# Nanobody binder to cytochrome c oxidase assembly factor 6-like protein

The target was cytochrome c oxidase assembly factor 6-like protein from Apocrita.

Target sequence: MSFPNKEDRVNCWSRRDDYWQCLDEGKSDEQCIEFRKQYEKFCPSQWVKHFDRKRDYLKFKEQIEKGGYVPAEPKET

Starting nanobody (numbered sequentially along the chain): EVQLVESGGGLVQAGGFLRLSCELRGSFYSTDATAWFRQAPGKEREFVAGMNGYPLYAEFVKGRFTISRDNAKSTVYLQMSSLKPEDTAIYFCARFRPISSSSSSPLRAYWGRGTQVTVSS

Here is the predicted structure of the unmutated complex.
């Protein structure tokens, strides 16, 4: 998987980071939609899939590191 | 309903290896986040390794353990090598789901009953 050129790669990463920052501020999908559109416009579709998967991983990592999980319903003694 | 069943624990000499298995029974998605935690006597349960598309390891693992997943068998593995007496603990398998779609929401954790690993000197 490759980018067309270095300028497109920089643009893609910049727009990805803008979109990720919008999400990190806790805004809704509707509030971040223009950032998402720009991200998809500048990034090849395979890189959008890659970065979306990486963000899911990074959020999981963050929650593990800060103990951001709660028990499901207790089942037994 | 949803159940996690660990196996593969036992007694092993220091420097040895074990492979822990965690069968994911019930309704699971192949994309669910999973992890191994451990708890030694008198200590709090601590994270060992996890997987959500990519592996994540606690620093104390230092390349000695590898987490993997076999979706066809609905099973998560922890391959442990270069085991030390300090690794002695009950090892728990866990599954995580988001509570909501919010990017900051905590995860709901589902725990197995655990499997004992004892490393002798």
């Amino acid at each position: 998987m490759s980018f067309p050129n270095k300028e497109d790669r920089v643009n893609c990463w910049s727009r990805r980071d803008d979109y990720w920052q919008c999400l990190d501020e806790g805004k809704s999908d509707e509030q971040c939609i223009e950032f998402r559109k720009q991200y998809e416009k500048f990034c090849p579709s395979q890189w959008v899939k890659h970065f979306d998967r990486k963000r899911d991983y990074l959020k999981f990592k963050e929650q593990i590191e800060k103990g951001g999980y709660v028990p499901a319903e207790p089942k037994e003694t | 309903e949803v159940q996690l069943v660990e196996s593969g624990g036992g007694l092993v000499q220091a420097g040895g290896f074990l492979r822990l298995s965690c069968e994911l029974r019930g309704s699971f998605y192949s994309t669910d986040a999973t992890a191994w935690f451990r708890q030694a006597p008198g200590k709090e349960r601590e994270f060992v390794a996890g997987m959500n598309g990519y592996p994540l390891y606690a620093e104390f693992v230092k390349g000695r353990f590898t987490i993997s997943r076999d979706n066809a068998k609905s099973t998560v593995y922890l391959q442990m090598s270069s085991l030390k007496p300090e690794d002695t603990a009950i090892y728990f398998c866990a599954r995580f789901r988001p509570i909501s779609s919010s990017s900051s929401s905590p995860l709901r954790a589902y725990w197995g009953r655990g499997t004992q690993v004892t490393v002798s000197s």

All structures and binding outcomes here were computed, and none was measured.

## Trial 1: S103Y

Binder S103, in CDR3, hydrogen-bonded to the backbone of target L23. With S103Y, predicted binding came out stronger than for the starting design. The tyrosine packed against target D56, K59 and F60, and its backbone hydrogen-bonded to target Q63. Nearby, binder S101 gained packing on target L23 and backbone hydrogen bonds to target D29 and R55. The large ring probably anchored the loop against the target helix. This became the running best.

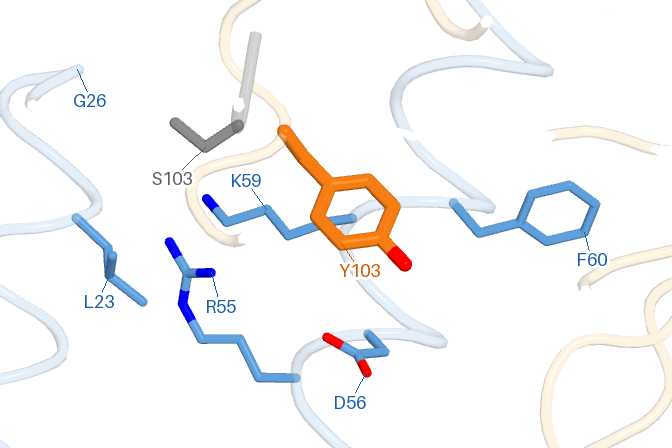
S103Y, with the old side chain in gray, the new one in orange, and target residues including L23, D56, K59 and F60 in blue. Only one of the repeated predictions is pictured each time, with dashes for its possible hydrogen bonds; the text follows the consensus of the predictions, so the two can differ.

## Trial 2: L56V

Binder L56, in CDR2, rested against target K61 and I64. L56V seemed to hurt predicted binding. Valine touched target Y57 and K61 but no longer I64, suggesting that it was too short to reach that hydrophobic partner. Leucine stayed.

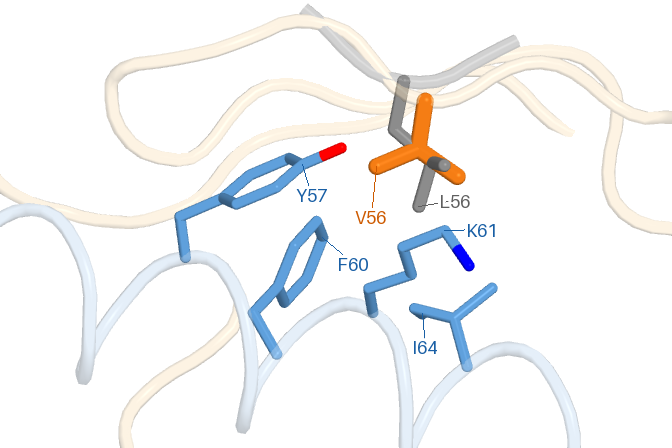
L56V with target Y57, F60, K61 and I64.

## Trial 3: Y103F/S104I

Binder Y103 lay against target D56, K59 and F60, while binder S104 only grazed target G26 and Q63. Relative to the running best, Y103F/S104I seemed to disfavor complex formation in the model. F103 kept target K59 and the backbone bond to Q63, but I104 found no lasting partner. Binder S101 and S102 both left target L23, and S101 lost its backbone bond to target D29. Either the missing hydroxyl or the branched neighbor could have unsettled the loop. Neither change was kept.

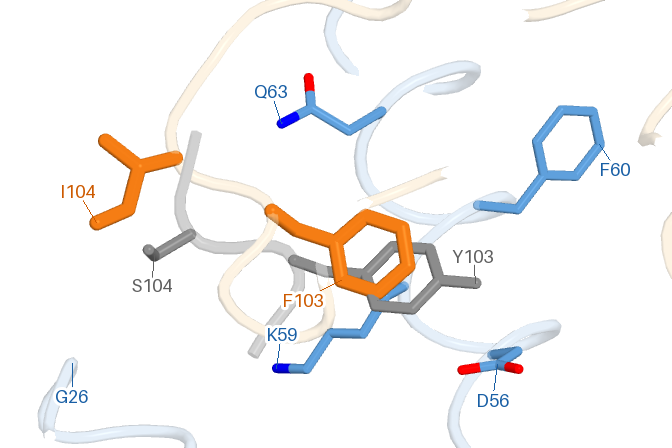
Y103F/S104I with target G26, D56, K59, F60 and Q63.

## Trial 4: Y54L/L56V

In CDR2, binder Y54 packed against target R53 and Y57, and binder L56 against target K61 and I64. Edited by Y54L/L56V, the binder was expected to bind less strongly. L54 retained only target Y57, V56 again missed target I64, and binder P55 lost its backbone hydrogen bond to Y57. Since L56V had been unfavorable alone, the cost of Y54L remained unclear. Both were dropped.

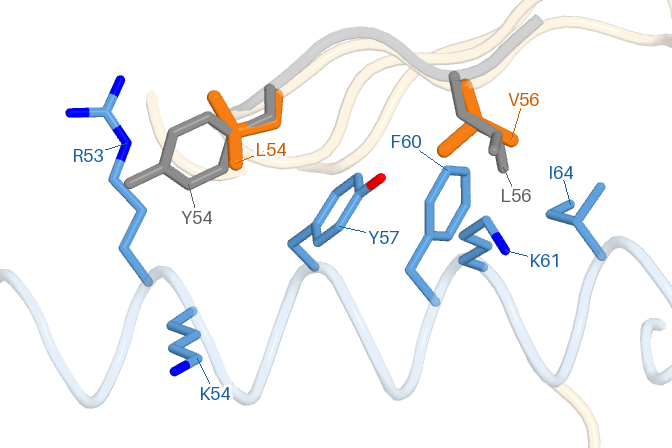
Y54L/L56V with target R53, Y57, K61 and I64.

## Trial 5: Y103P

Binder Y103 contacted target D56, K59, F60 and Q63. Per the model, Y103P probably lowered affinity by a large margin. Proline touched only target L23, and binder S101 lost its hold on target L23 and D29. Proline lacks both the aromatic ring and a backbone NH, so it probably could not anchor the loop in the same way. Tyrosine stayed.

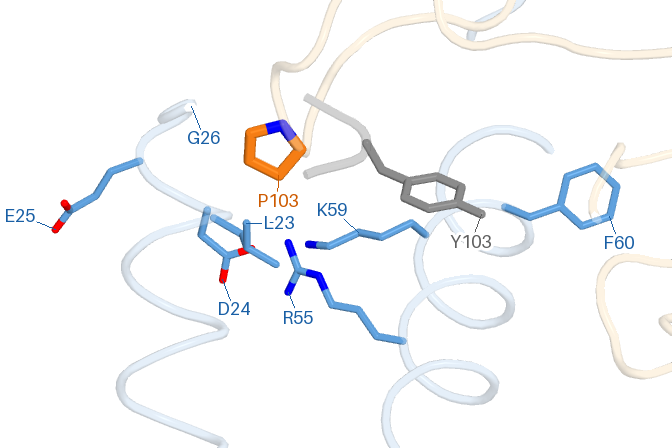
Y103P with target L23, R55, K59 and F60.

## Trial 6: S104L

Binder S104 made only glancing contact with target G26 and Q63. With S104L, computed binding came out weaker than for the running best. Leucine merely brushed target D24, E25, G26, K59 and Q63. Binder I99, Y103 and A109 gained packing on target V70, R55 and Y69, respectively, but binder S101 lost contacts with target L23, D29 and R55. A bulky hydrophobic group seemed to shift the loop without finding a pocket on this polar surface. Serine was retained.

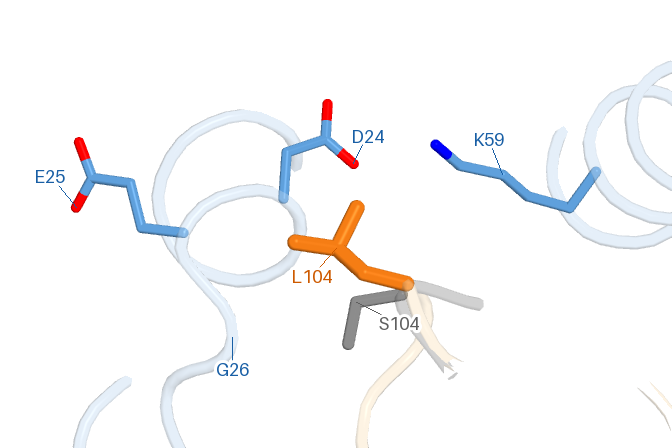
S104L with target D24, E25, G26 and K59.

## Trial 7: L56P

Binder L56 sat against target K61 and I64. L56P seemed to hurt predicted binding severely. The variant could not be placed reliably on the target, so its contacts were unknown. Proline may have distorted CDR2 as well as removing the leucine's reach. The change was discarded.

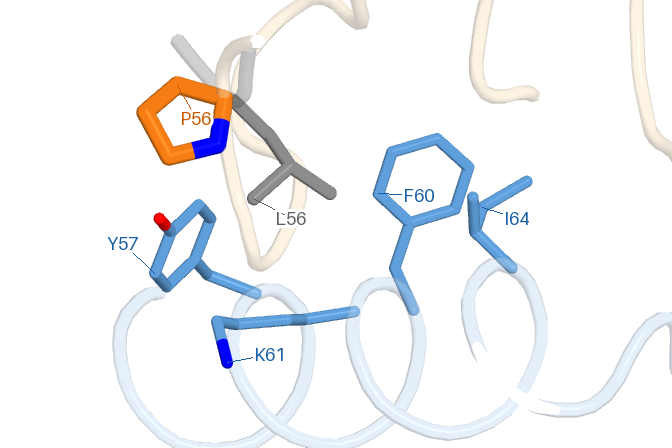
L56P laid onto the earlier design's pose, with target Y57, F60, K61 and I64.

## Trial 8: L56K/A109D

Binder L56 packed against target K61 and I64, and binder A109, in CDR3, formed backbone-to-backbone hydrogen bonds with target V70 and A72. Relative to the running best, L56K/A109D seemed to strongly disfavor the modelled complex. No dependable binding arrangement emerged. Lysine would have brought a like charge near target K61, and aspartate a charge beside the paired backbones, but either could have been responsible. Neither was carried forward.

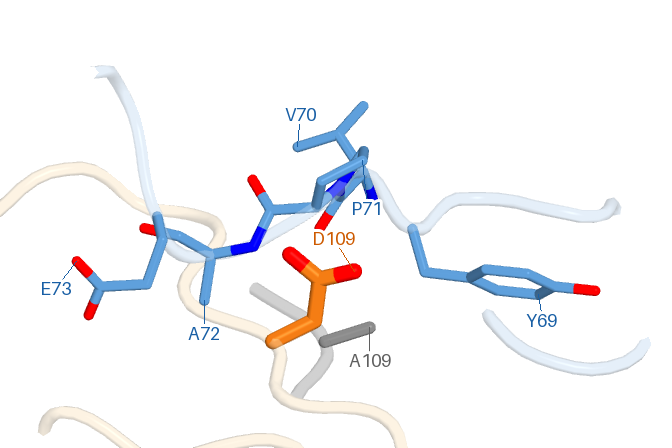
A109D laid onto the earlier design's pose, with target Y69, V70, P71 and A72.

## Trial 9: S102P

Binder S102, in CDR3, touched target L23. With S102P in place, the binder was predicted to bind less strongly. Proline contacted target G26 instead, and although binder L107 gained target I64, binder S101 lost its packing on target L23 and its hydrogen bonds to D29. The rigid ring may have bent this stretch out of position. Serine stayed.

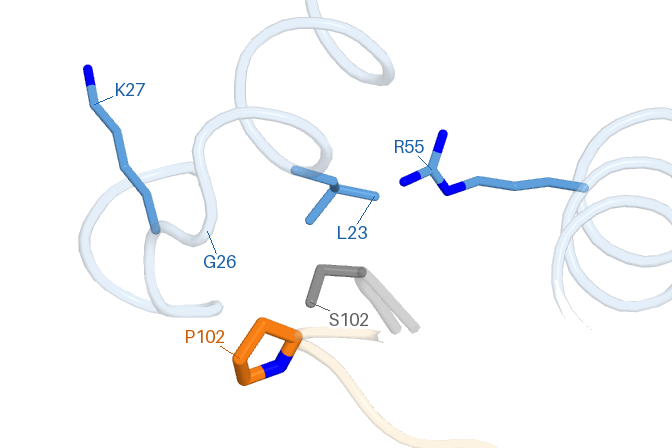
S102P with target L23, G26, K27 and R55.

## Trial 10: S102V

This trial again replaced binder S102, which lay against target L23. Per the model, S102V probably reduced affinity. Valine made no persistent contact, and binder S101 lost its backbone bonds to target D29 and R55. Both proline and valine restrict the backbone and lack a hydroxyl, so the position seemed to suit a small, adaptable polar residue. The change was not kept.

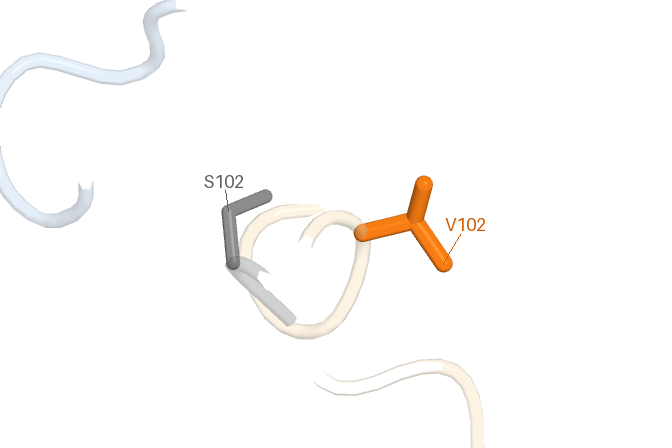
S102V with the old binder laid onto the new pose and no target residue close enough to be drawn.

## Trial 11: S100K

Binder S100, in CDR3, lightly brushed target D29. With S100K, predicted binding came out weaker than for the running best. Despite the nearby acid, lysine formed no stable contact, and binder S101 lost its interactions with target L23 and D29. The long side chain apparently disturbed its neighbor without earning a salt bridge. Serine remained.

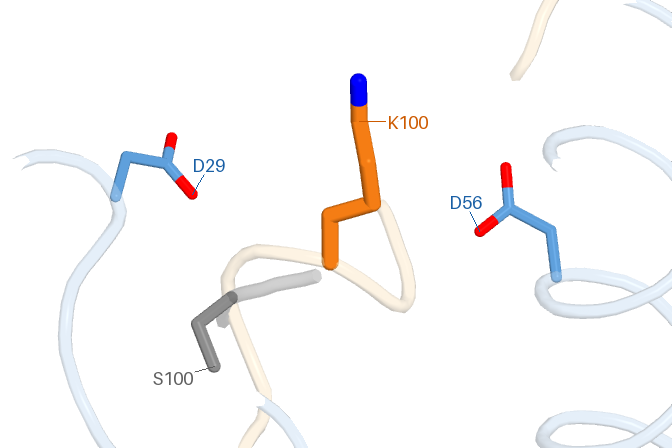
S100K with target D29 and D56.

## Trial 12: F96L

Binder F96, at the base of CDR3, packed against target F60, I64 and Y69. F96L seemed to help predicted binding. Leucine kept only target F60, binder P106 gained packing on target G68, and binder W111 lost target Y69. These contacts did not readily explain the gain, though a smaller side chain may have let the loop settle more comfortably. F96L joined S103Y in the running best.

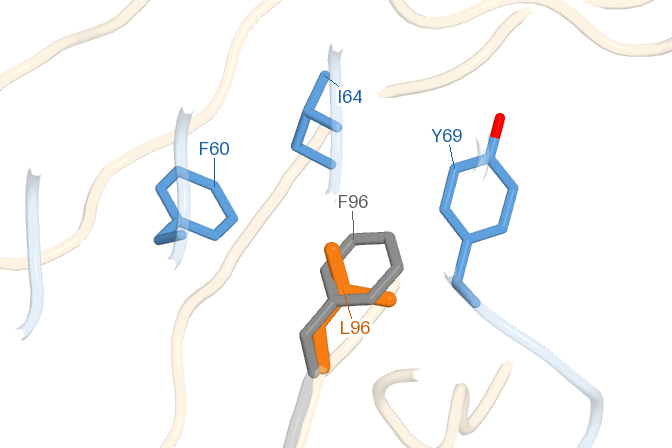
F96L with target F60, I64 and Y69.

## Trial 13: L56T/L107R

Binder L56 now touched target F60, K61 and I64. Binder L107, in CDR3, packed against target F60, Q63 and Y69 and paired its backbone with target G68 and V70. Relative to the running best, L56T/L107R was predicted to disfavor complex formation heavily. The variant's position on the target was too uncertain to assign contacts. Both changes put polar groups against a largely hydrophobic patch, a plausible cause, though their effects could not be separated. Both leucines stayed.

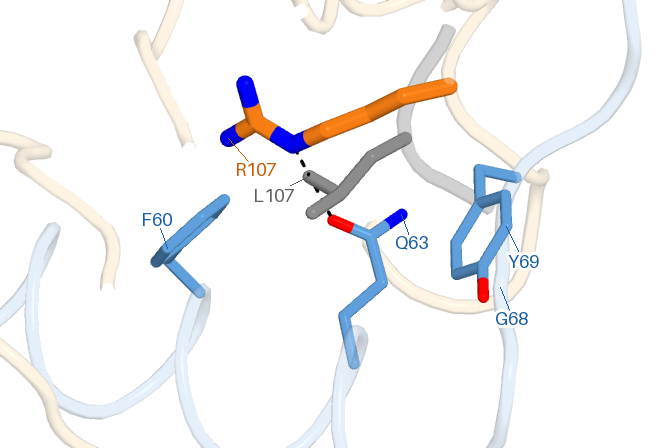
L107R with target F60, Q63, G68 and Y69.

## Trial 14: S30R/Y110K

Binder S30, in CDR1, had no regular partner on the target, and binder Y110, in CDR3, rested on target A72. Edited by S30R/Y110K, the binder was expected to bind more strongly. R30 formed a salt bridge with target D56, and K110 packed against target T77. Binder R108 gained packing and a salt bridge with target E76, whose backbone also accepted a hydrogen bond from binder R97, while binder L96 lost target F60. Added positive charge plausibly suited these acidic sites, but neither change was tested alone. Both entered the running best.

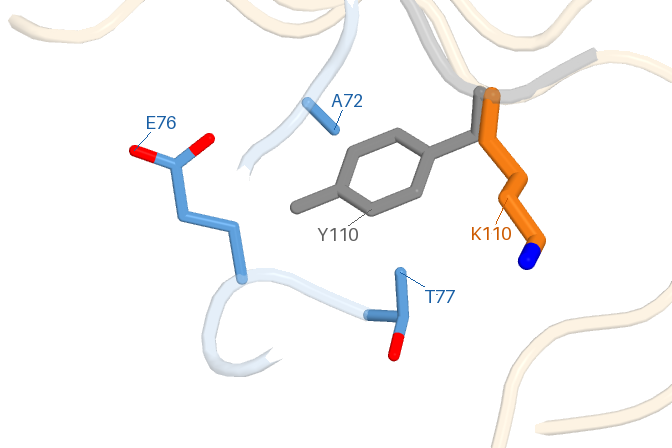
Y110K with target A72, E76 and T77.

## Trial 15: G53A

Binder G53, in CDR2, only skimmed target R53. Per the model, G53A probably left affinity about the same. Alanine packed against target R53 and binder L96 regained target F60, but binder N52 lost F60 and binder P55 lost its backbone bond to target Y57. The gains and losses may have cancelled. Glycine was kept.

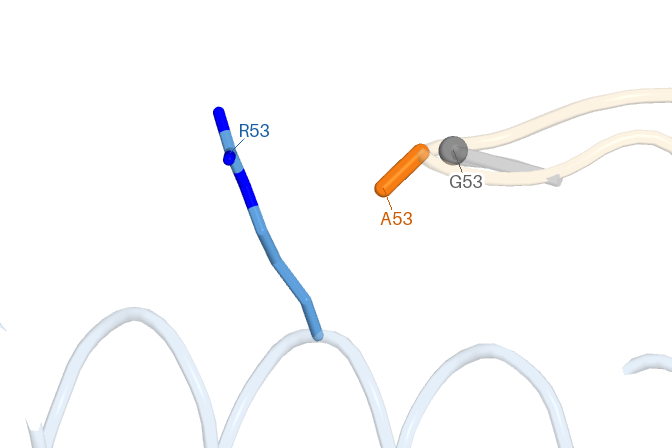
G53A with target R53.

## Trial 16: Y103S

In the running best, binder Y103 hydrogen-bonded to target D56, packed against D56 and K59, and made a backbone bond to target Q63. With the reversion Y103S, predicted binding came out far weaker. Serine kept only target K59. Binder N52 gained packing on target D56, but binder S101 lost contacts with target L23 and D29, and binder R97 lost its bond to target E76. This supported the idea that the tyrosine organized much of CDR3, and it stayed.

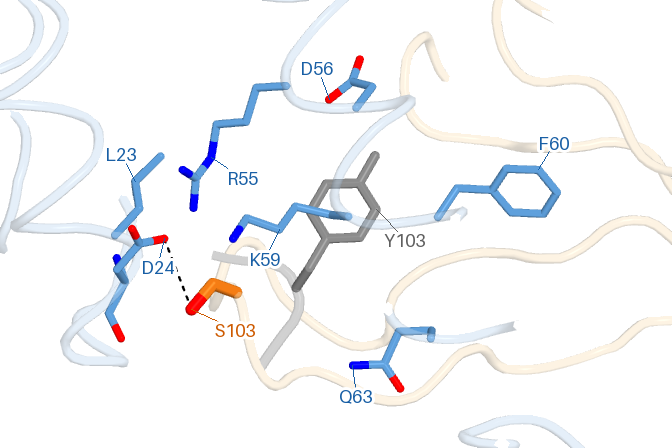
Y103S with target L23, D56, K59, F60 and Q63.

## Final design: S30R/F96L/S103Y/Y110K

The best design overall came from trial 14. It had a confidently modelled interface and was predicted to bind far better than the starting nanobody.

Final sequence: EVQLVESGGGLVQAGGFLRLSCELRGSFYRTDATAWFRQAPGKEREFVAGMNGYPLYAEFVKGRFTISRDNAKSTVYLQMSSLKPEDTAIYFCARLRPISSSYSSPLRAKWGRGTQVTVSS

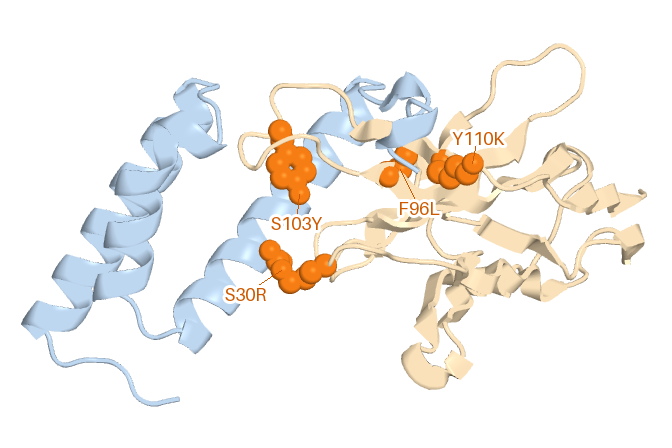
The final complex, with the target in pale blue, the binder in pale orange, and side chains that differ from the start as orange spheres.

## What this target wants from a binder

The predictions favored hydrophobic coverage of target F60, I64 and Y69, supplied by binder A33, F37, F47, L56 and L107. Every variant that replaced L56 fared worse, although only valine and proline were tried alone. Binder N52, Y54 and P55 held the same helix at target R53, D56 and Y57, while the backbones of binder L107 and A109 paired with target G68, V70 and A72. More bulk was not always preferred, as leucine outperformed phenylalanine at binder position 96.

The clearest preference was for tyrosine at binder position 103, where it packed and hydrogen-bonded at target D56 and appeared to keep binder S101 against target L23 and D29. Around it, the predictions favored serine at binder positions 100, 102 and 104. They also favored binder R30 and K110 as a pair, with salt bridges from R30 to target D56 and from binder R108 to target E76.

The changes to avoid, by these predictions, were proline at binder positions 56, 102 or 103, larger side chains in place of the serines around Y103, and probably polar or charged replacements facing the hydrophobic patch.